Designing a minibinder for a cyanobacterial fibrillin domain

This site poses a chemical problem: covering greasy side chains on strands and loops while accommodating the polar groups among them. The target is a plastid lipid-associated protein/fibrillin conserved domain-containing protein from Cyanobacteriota, and the binder has 64 residues in three helices. All structures, and all verdicts on whether binding changes, are computed rather than measured.

Target: MTGSEFVATLTQAGKNSDRPSAKIIVDALLLAEKTAKQQRISYNFDSLVGTWRLCFATGTRKVRQRGGIILGKGFYWTKLTPTYLSFGEATSAKAEISNQVKLGSVFLKLTGPAKYLSKKNLLAFDFIHIQISLFGRVIYNQPLGGNKSQTKDFDNEPIAKLPFFAFFLITEDFIAARGRGGGLALWFREK

Starting binder: MDDDDDEFDSSLEELLRILIEILKRAGFPDYREVARRFYKVLRFLFYFQGVEDLEEFIERMRRR

Computed backbone of the complex, before any changes:
Amino acid sequence: MTGSEFVATLTQAGKNSDRPSAKIIVDALLLAEKTAKQQRISYNFDSLVGTWRLCFATGTRKVRQRGGIILGKGFYWTKLTPTYLSFGEATSAKAEISNQVKLGSVFLKLTGPAKYLSKKNLLAFDFIHIQISLFGRVIYNQPLGGNKSQTKDFDNEPIAKLPFFAFFLITEDFIAARGRGGGLALWFREK
Amino acid sequence: MDDDDDEFDSSLEELLRILIEILKRAGFPDYREVARRFYKVLRFLFYFQGVEDLEEFIERMRRR
């Protein structure tokens, strides 16, 4: 599969029918990651702004002989729990991240500050708030981490110690990243 | 089944209990199954993203 072919393959993953097999998507994601490293591609945070629906993800498995982690099976994300990743700029020009999960009329939202390192295409973050709604009514609304999750602690925390995404493909329609846990994921822009 | 046992430590089991209580108090039908589905999604996201301070997250949720 050539460099331009992985874009066509990944675009097909977002369609309602005749989607590529999980193995084909994983191979396309691996090629995209390799290509981005070889070409030293750098993306701006502005390209991430918006809301993205999770389409495909992998897990990981431990390699017992060396204690390492390898890529697990890939799978298309279930329509039962639509899951979203959102990025925006906060009032003070700081980046903000949100994860959102919906199950029927129940909506769960995690939010917090983010840092973006364009030289590595790496977005680090910390979730500091959770909200759960039922039929649009908030039933649970709490800050996370209390006294230990101060905003100034996030500003000083080294990026390597934070949860993060390492993005390797950002287009108008979809984004792909490797998570700190070692898995791969593909999201499509939500209208 | 063995993967489910490996996935549940005391902290993660506590997260599931808290989600059940939140949905139960709100009167949501099938609150156990709904909570379990949210828990599985959150657990996957936390592992994928490398959220390591799960104990603090769970402690905050448990106090409410």

Each step makes swaps in the best design so far and is compared with it. Swapped positions always belong to the binder.

Step 1. Problem: What follows from Y to M at position 47 and F to L at position 57? Y47 in helix 2 grazes target G181, and F57 in helix 3 rests on target L110 and L144. Solution: Predicted affinity holds about steady, and neither swap is kept. M47 remains marginal, L57 retains only L144, and binder R60 gains a hydrogen bond to that residue's backbone. Position 57 seems not to need a ring.

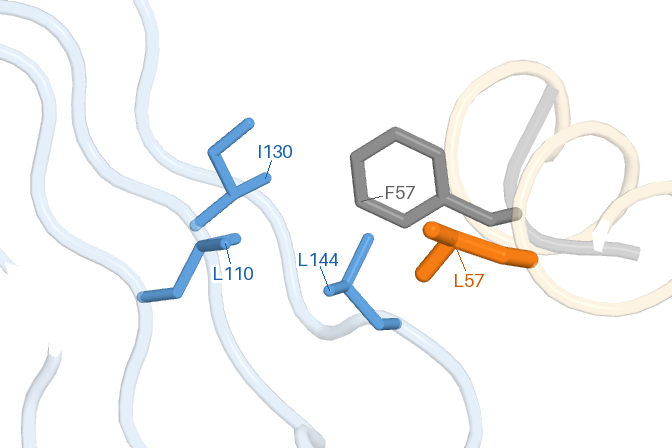
F to L at position 57 near target L110, I130 and L144, with the old side chain gray, the new orange and the target blue. In every panel, a dashed line is a polar contact in that particular model; some don't hold up in repeat predictions, and the text doesn't count them.

Step 2. Problem: Helix 2 takes V to F at position 34, F to T at position 44 and Y to H at position 47. V34 touches target L103, F44 covers target A57, T58, F75 and W77, and Y47 skims G181. What happens? Solution: Predicted affinity falls, so the swaps are dropped. F34 adds target V106 and H47 hydrogen-bonds to target T60, but T44 retains only W77. Lost aromatic packing probably outweighs the gains.

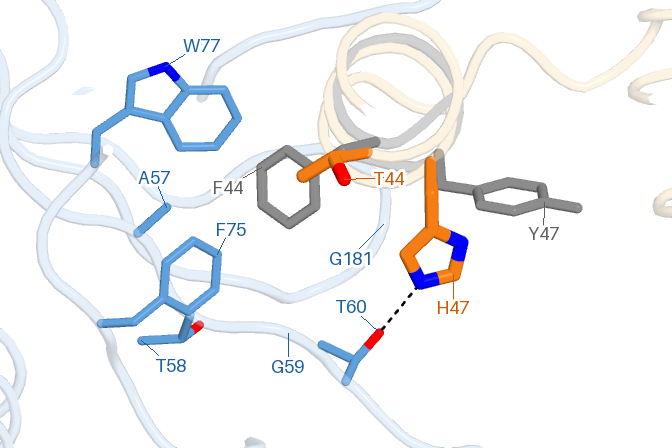
F to T at position 44 and Y to H at position 47, near target T60, F75 and W77.

Step 3. Problem: Binder F48, late in helix 2, nestles among target F165, G179, G183, L184, A185 and W187, making backbone hydrogen bonds with R180 and G181. Binder R60 in helix 3 lies against target P143 and L144. How do F to Y at position 48 and R to Q at position 60 fare? Solution: Predicted affinity decreases sharply, and both are discarded. The variant cannot be placed reliably on the target. Tyrosine's hydroxyl may not suit this snug, nonpolar pocket.

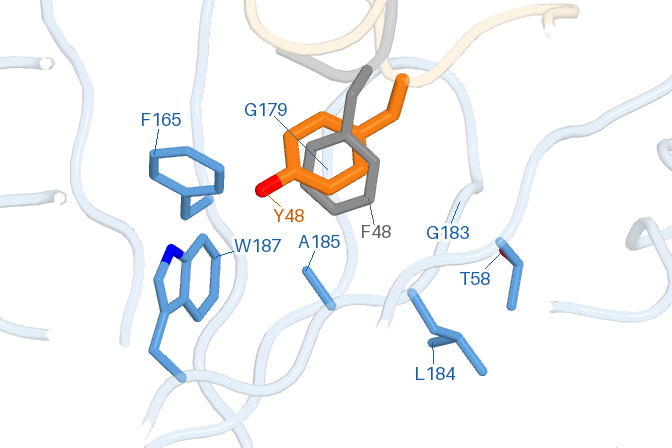
F to Y at position 48, with target F165, G183 and W187.

Step 4. Problem: What about L to E at position 23 and F to L at position 28? L23 in helix 1 brushes target V106 and I139, while loop residue F28 contacts V106 and L134. Solution: The pair lowers predicted affinity and is set aside. L28 keeps both partners, and E23 only grazes V106. A charge beside this greasy patch is the likelier cost.

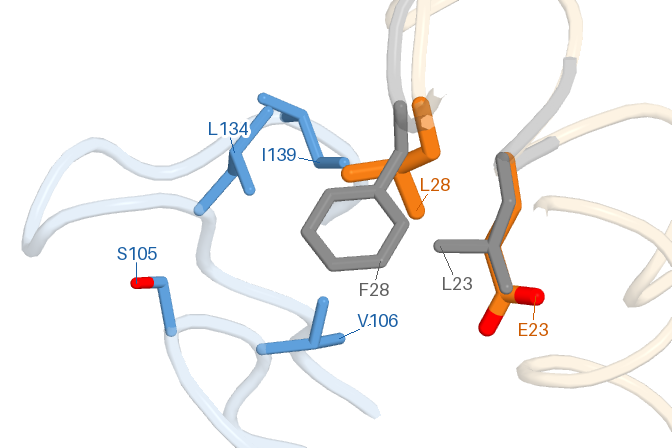
F to L at position 28 and L to E at position 23, near target V106, L134 and I139.

Step 5. Problem: Binder F38 in helix 2 sits on target V101, L103, V106 and L108, and binder R60 on P143 and L144. What do F to W at position 38 and R to K at position 60 do? Solution: Predicted affinity decreases, and neither stays. W38 reaches target F107 and I132 but leaves V101, K60 trades P143 for G145, and binder F48 loses W187. The larger ring may disturb the fit nearby.

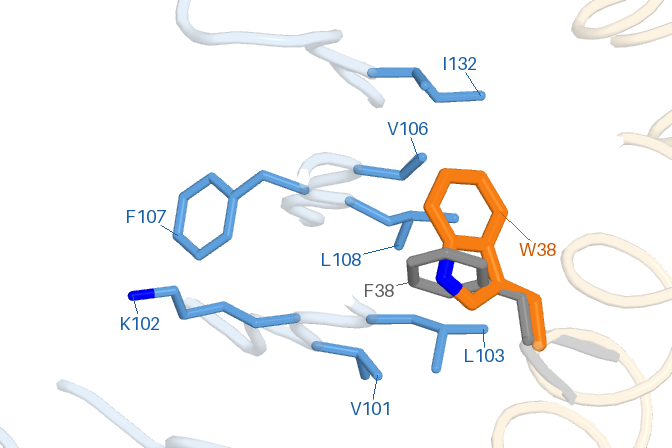
F to W at position 38, among target V101, L103, F107 and I132.

Step 6. Problem: F to Y at position 48 now accompanies E to S at position 52. F48 occupies the pocket by target F165, and loop residue E52 forms a salt bridge with target R180. What results? Solution: Predicted affinity falls steeply, and the variant is dropped. The binder shifts, Y48 loses the pocket and its backbone bonds, and the salt bridge disappears. Two large losses sharing tyrosine implicate its hydroxyl, though neither isolates it.

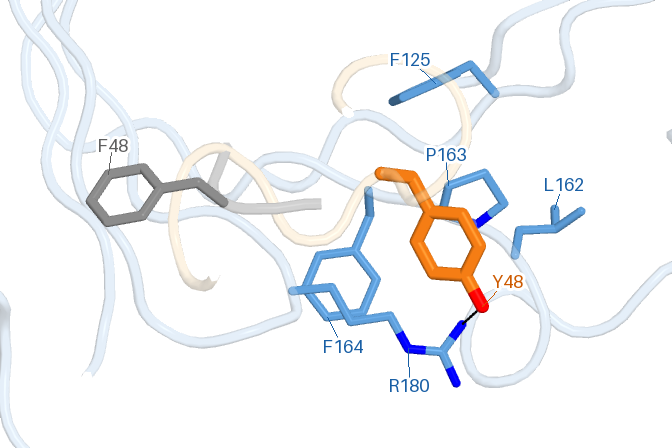
F to Y at position 48 near target F164 and R180, with the old binder laid onto the new pose.

Step 7. Problem: What comes of F to R at position 38 and F to W at position 46? F38 covers the patch around target V106, and F46 in helix 2 touches target L110. Solution: A large decrease in predicted affinity rules the pair out. The binder moves, R38 retains only L103, and W46 adds target F127 and P163. Charged arginine probably replaces a ring poorly on this hydrophobic surface.

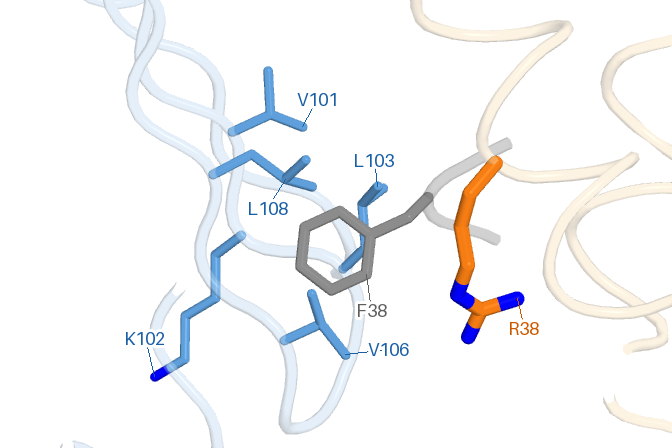
F to R at position 38, facing target V101, L103, V106 and L108.

Step 8. Problem: Binder E52 pairs with target R180, and binder R60 leans on P143 and L144. How do E to Q at position 52 and R to A at position 60 compare? Solution: Predicted affinity rises, making this the best design so far. Q52 only brushes target K161 and R180, A60 keeps L144, and binder L45 gains target N99. The salt bridge appears dispensable, and compact alanine may sit more easily against the target loop, but either swap could be responsible.

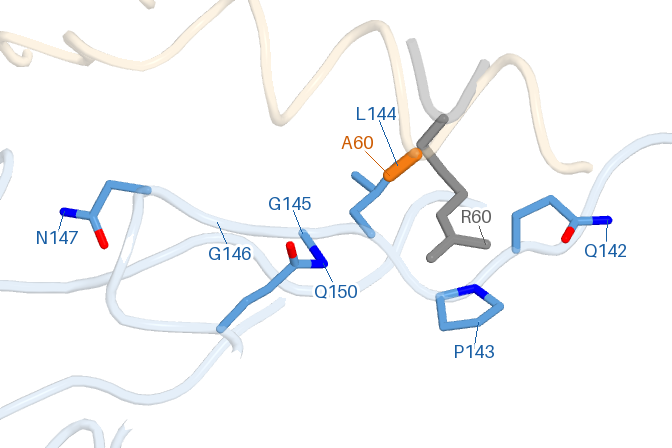
R to A at position 60, beside target P143, L144 and G145.

Step 9. Problem: I22 in helix 1 meets target I132 and Y140, and loop residue V51 meets target P163. What follows from I to F at position 22 and V to L at position 51? Solution: Predicted affinity falls a long way, and both are abandoned. L51 keeps P163, but F22 loses I132, and binder A26, L45 and F46 lose target I139, N99 and L110 respectively. Extra bulk may pry the helices away.

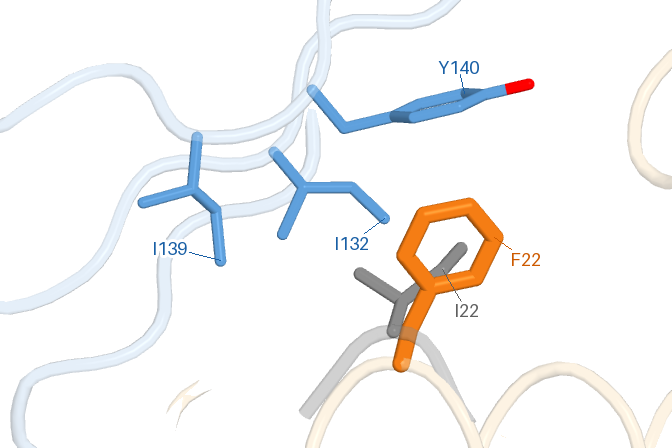
I to F at position 22, near target I132, I139 and Y140.

Step 10. Problem: Consider F to L at position 48, F to M at position 57 and R to N at position 64. F48 fills its pocket, F57 contacts target L110 and L144, and terminal R64 skims target Q142. What happens? Solution: Predicted affinity increases, and all three carry forward. L48 keeps F165, G183 and the backbone bonds, M57 keeps L144, and N64 hydrogen-bonds to Q142. Smaller nonpolar side chains apparently suffice and the new bond may help, but the credit cannot be divided.

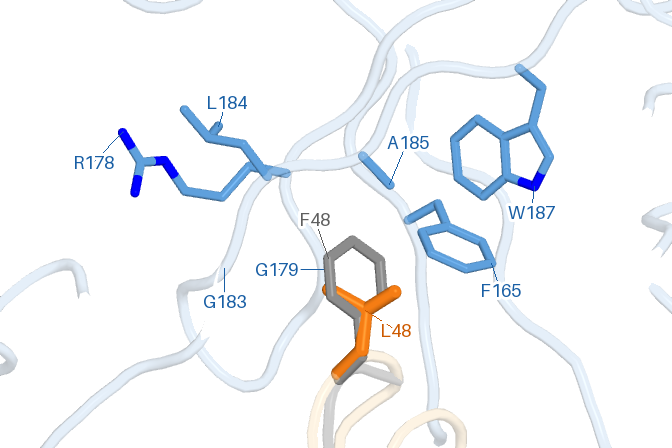
F to L at position 48, among target F165, G179, G183 and W187.

Step 11. Problem: V41 in helix 2 contacts target W77, T81 and V101, and E56 in helix 3 touches target S149. What do V to E at position 41 and E to Y at position 56 bring? Solution: Predicted affinity is essentially unchanged, so neither is adopted. E41 keeps those partners and hydrogen-bonds to T81, while Y56 bonds to target D126 and the F127 backbone. These bonds may just repay the cost of shielding a charge from water.

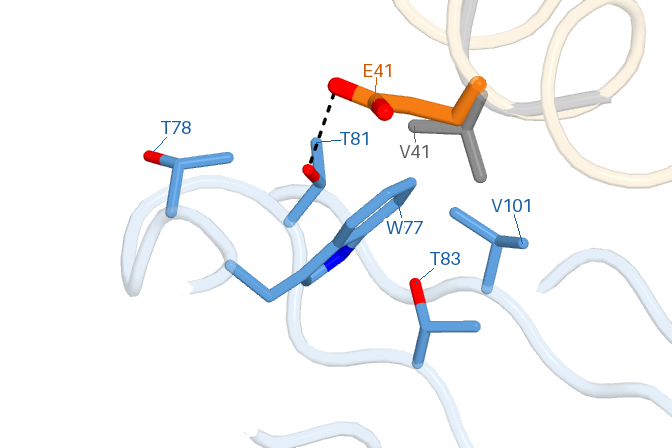
V to E at position 41, by target W77, T81 and V101.

Step 12. Problem: How do F to G at position 38 and G to M at position 50 fare? F38 spans target V101, L103, V106 and L108, while loop residue G50 lightly touches target P163, R180 and G181. Solution: Predicted affinity decreases greatly, and neither survives. M50 makes a backbone bond with G181, but G38 scarcely reaches L103 and L108. Glycine probably leaves the patch uncovered and loosens helix 2.

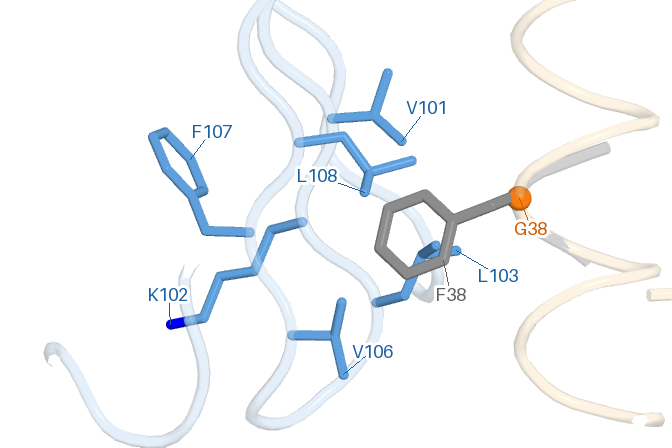
F to G at position 38, opposite target L103, V106 and L108.

Step 13. Problem: L19 in helix 1 grazes target L108 and I132, and binder G50 lies by R180 and G181. What about L to D at position 19 and G to P at position 50? Solution: Predicted affinity falls heavily, and the pair is discarded. No dependable binding arrangement emerges. Aspartate could destabilize the binder's core, or proline could distort the turn after helix 2.

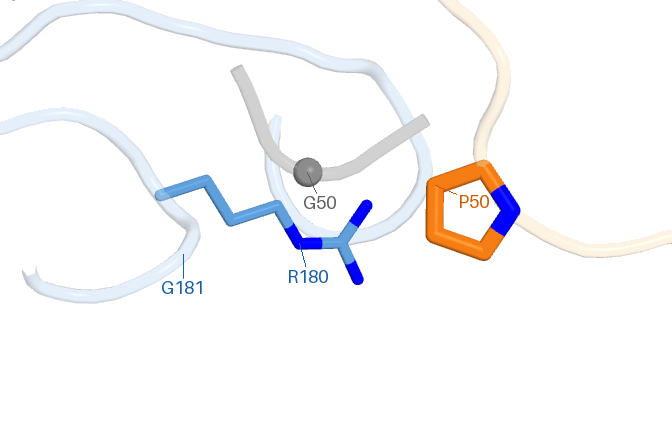
G to P at position 50 near target R180 and G181, with the variant laid onto the earlier pose.

Step 14. Problem: Helix 1 takes D to E at position 5 and R to E at position 17. D5 brushes target K62, and R17 has no lasting partner on the target. What results? Solution: Predicted affinity stays about level, and the swaps are not retained. E5 forms a salt bridge with K62, while E17 stays clear. An ion pair at the edge probably gains little against competing water.

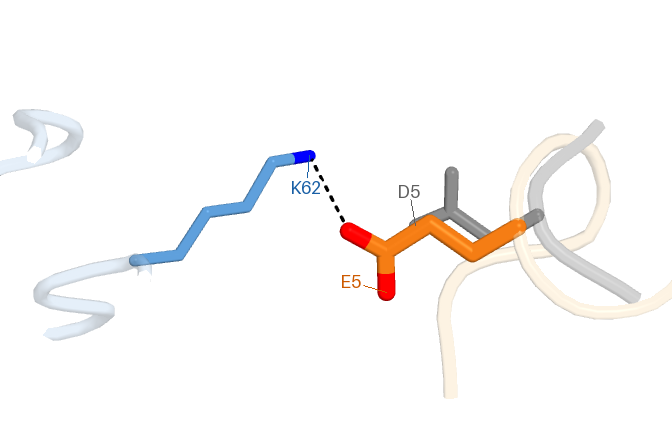
D to E at position 5, beside target K62.

Step 15. Problem: What follows from V to L at position 41 and E to D at position 56? V41 sits against target W77, T81 and V101, and E56 against S149. Solution: Predicted affinity decreases markedly, so both go. L41 loses V101, D56 disengages, and binder V34 and M61 lose target L103 and I130 respectively. Since glutamate is tolerated at 41, leucine's branching may matter more than its length, though aspartate could also weaken helix 3.

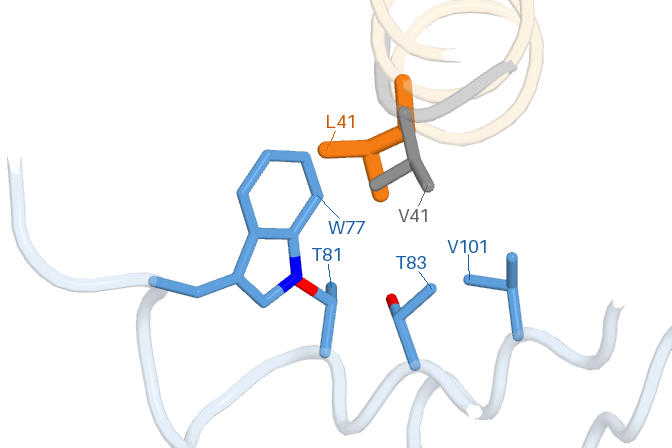
V to L at position 41, by target W77, T81 and V101.

Step 16. Problem: Binder D2 makes no persistent target contact, and F28 rests on target V106 and L134. What do D to S at position 2 and F to V at position 28 do? Solution: Predicted affinity rises, and this becomes the best design so far. S2 remains free and V28 keeps both partners, so the contacts do not explain the gain. Valine's adequacy does strengthen the suspicion of E23 in step 4.

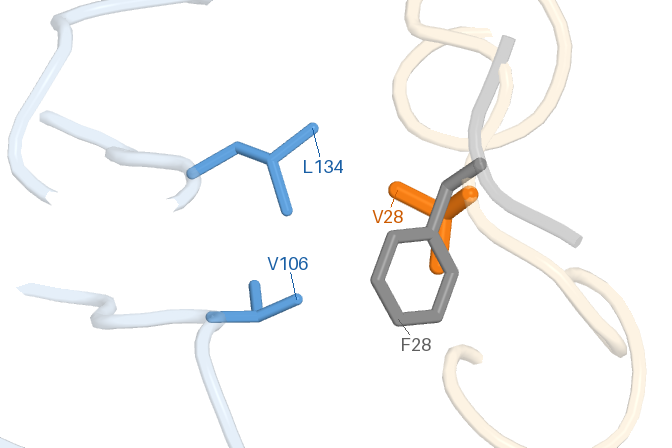
F to V at position 28, against target V106 and L134.

Step 17. Problem: Take L to I at position 12, D to K at position 30 and R to I at position 37. L12 and D30 stay clear of the target, while R37 in helix 2 touches target L80 and L103. What happens? Solution: Predicted affinity falls, and none is kept. I37 retains only L103, and binder Q52 loses a hydrogen bond it now makes to target R180. Isoleucine may be too short to reach L80.

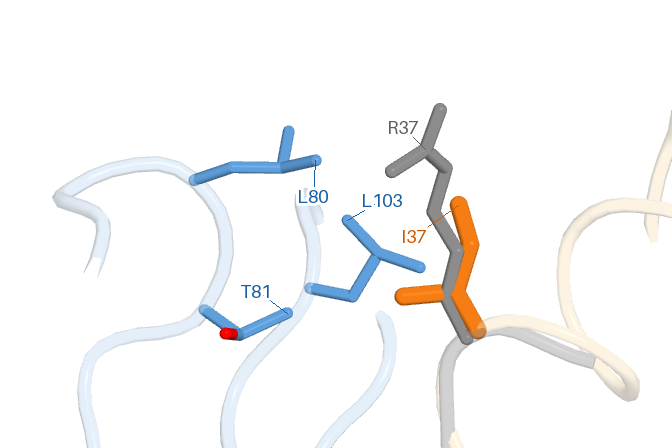
R to I at position 37, near target L80, T81 and L103.

Step 18. Problem: How does R to I at position 37 fare with E to I at position 7? R37 bridges target L80 and L103, and E7 in helix 1 has no regular target contact. Solution: Again predicted affinity decreases, and the swaps are dropped. I7 stays clear, I37 misses L80, and the bond from binder Q52 to R180 goes. The repeated pattern points to position 37.

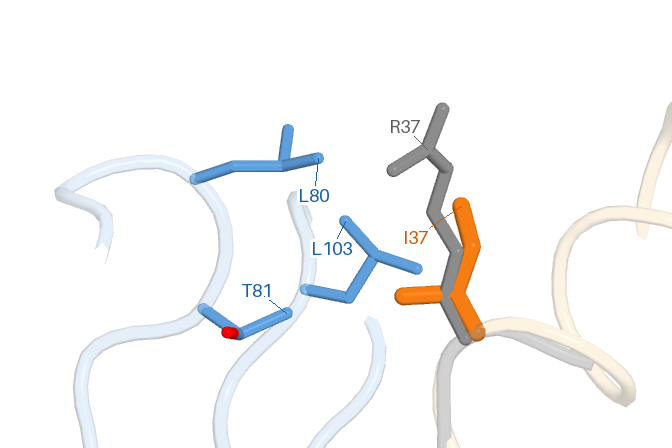
R to I at position 37, alongside target L80 and L103.

The overall best design comes from step 16 and carries the swaps of steps 8, 10 and 16. Its modelled interface is confident, and its predicted affinity is far above that of the start.

Final binder: MSDDDDEFDSSLEELLRILIEILKRAGVPDYREVARRFYKVLRFLFYLQGVQDLEEMIEAMRRN

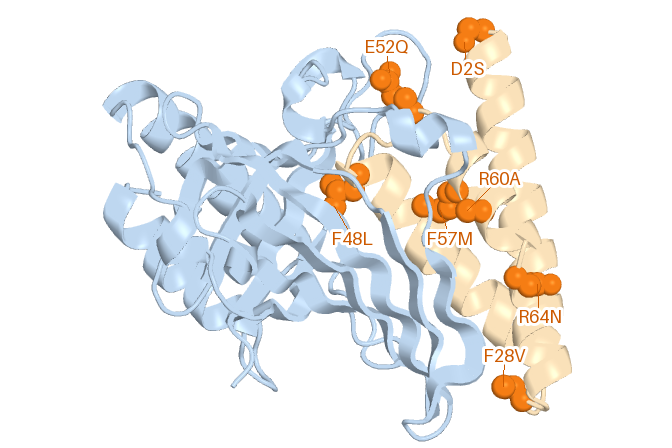
The final complex, with the target pale blue, the binder pale orange and side chains that differ from the start as orange spheres.

Because swaps always come in groups, lessons about single positions are inferences. The predictions favor a largely hydrophobic face on binder helix 2: phenylalanine at 38 over target V101, L103, V106 and L108, valine at 41 and an aromatic ring at 44 by target W77, and nonpolar leucine at 48 by target F165, with its backbone bonded to R180 and G181. Long arginine at 37 reaches target L80, and the untested Q49 hydrogen-bonds to target N99 and the F164 backbone.

Around this core, the predictions favor modest side chains: binder I22 against target I132, V28 against V106 and L134, M57 and A60 against L144, and glycine in the turn at 50. Salt bridges appear to add little. They disfavor designs with a hydroxyl in the pocket at 48, tryptophan, arginine or glycine at 38, a ring at 22, leucine at 41, or acidic residues at 19 and 23.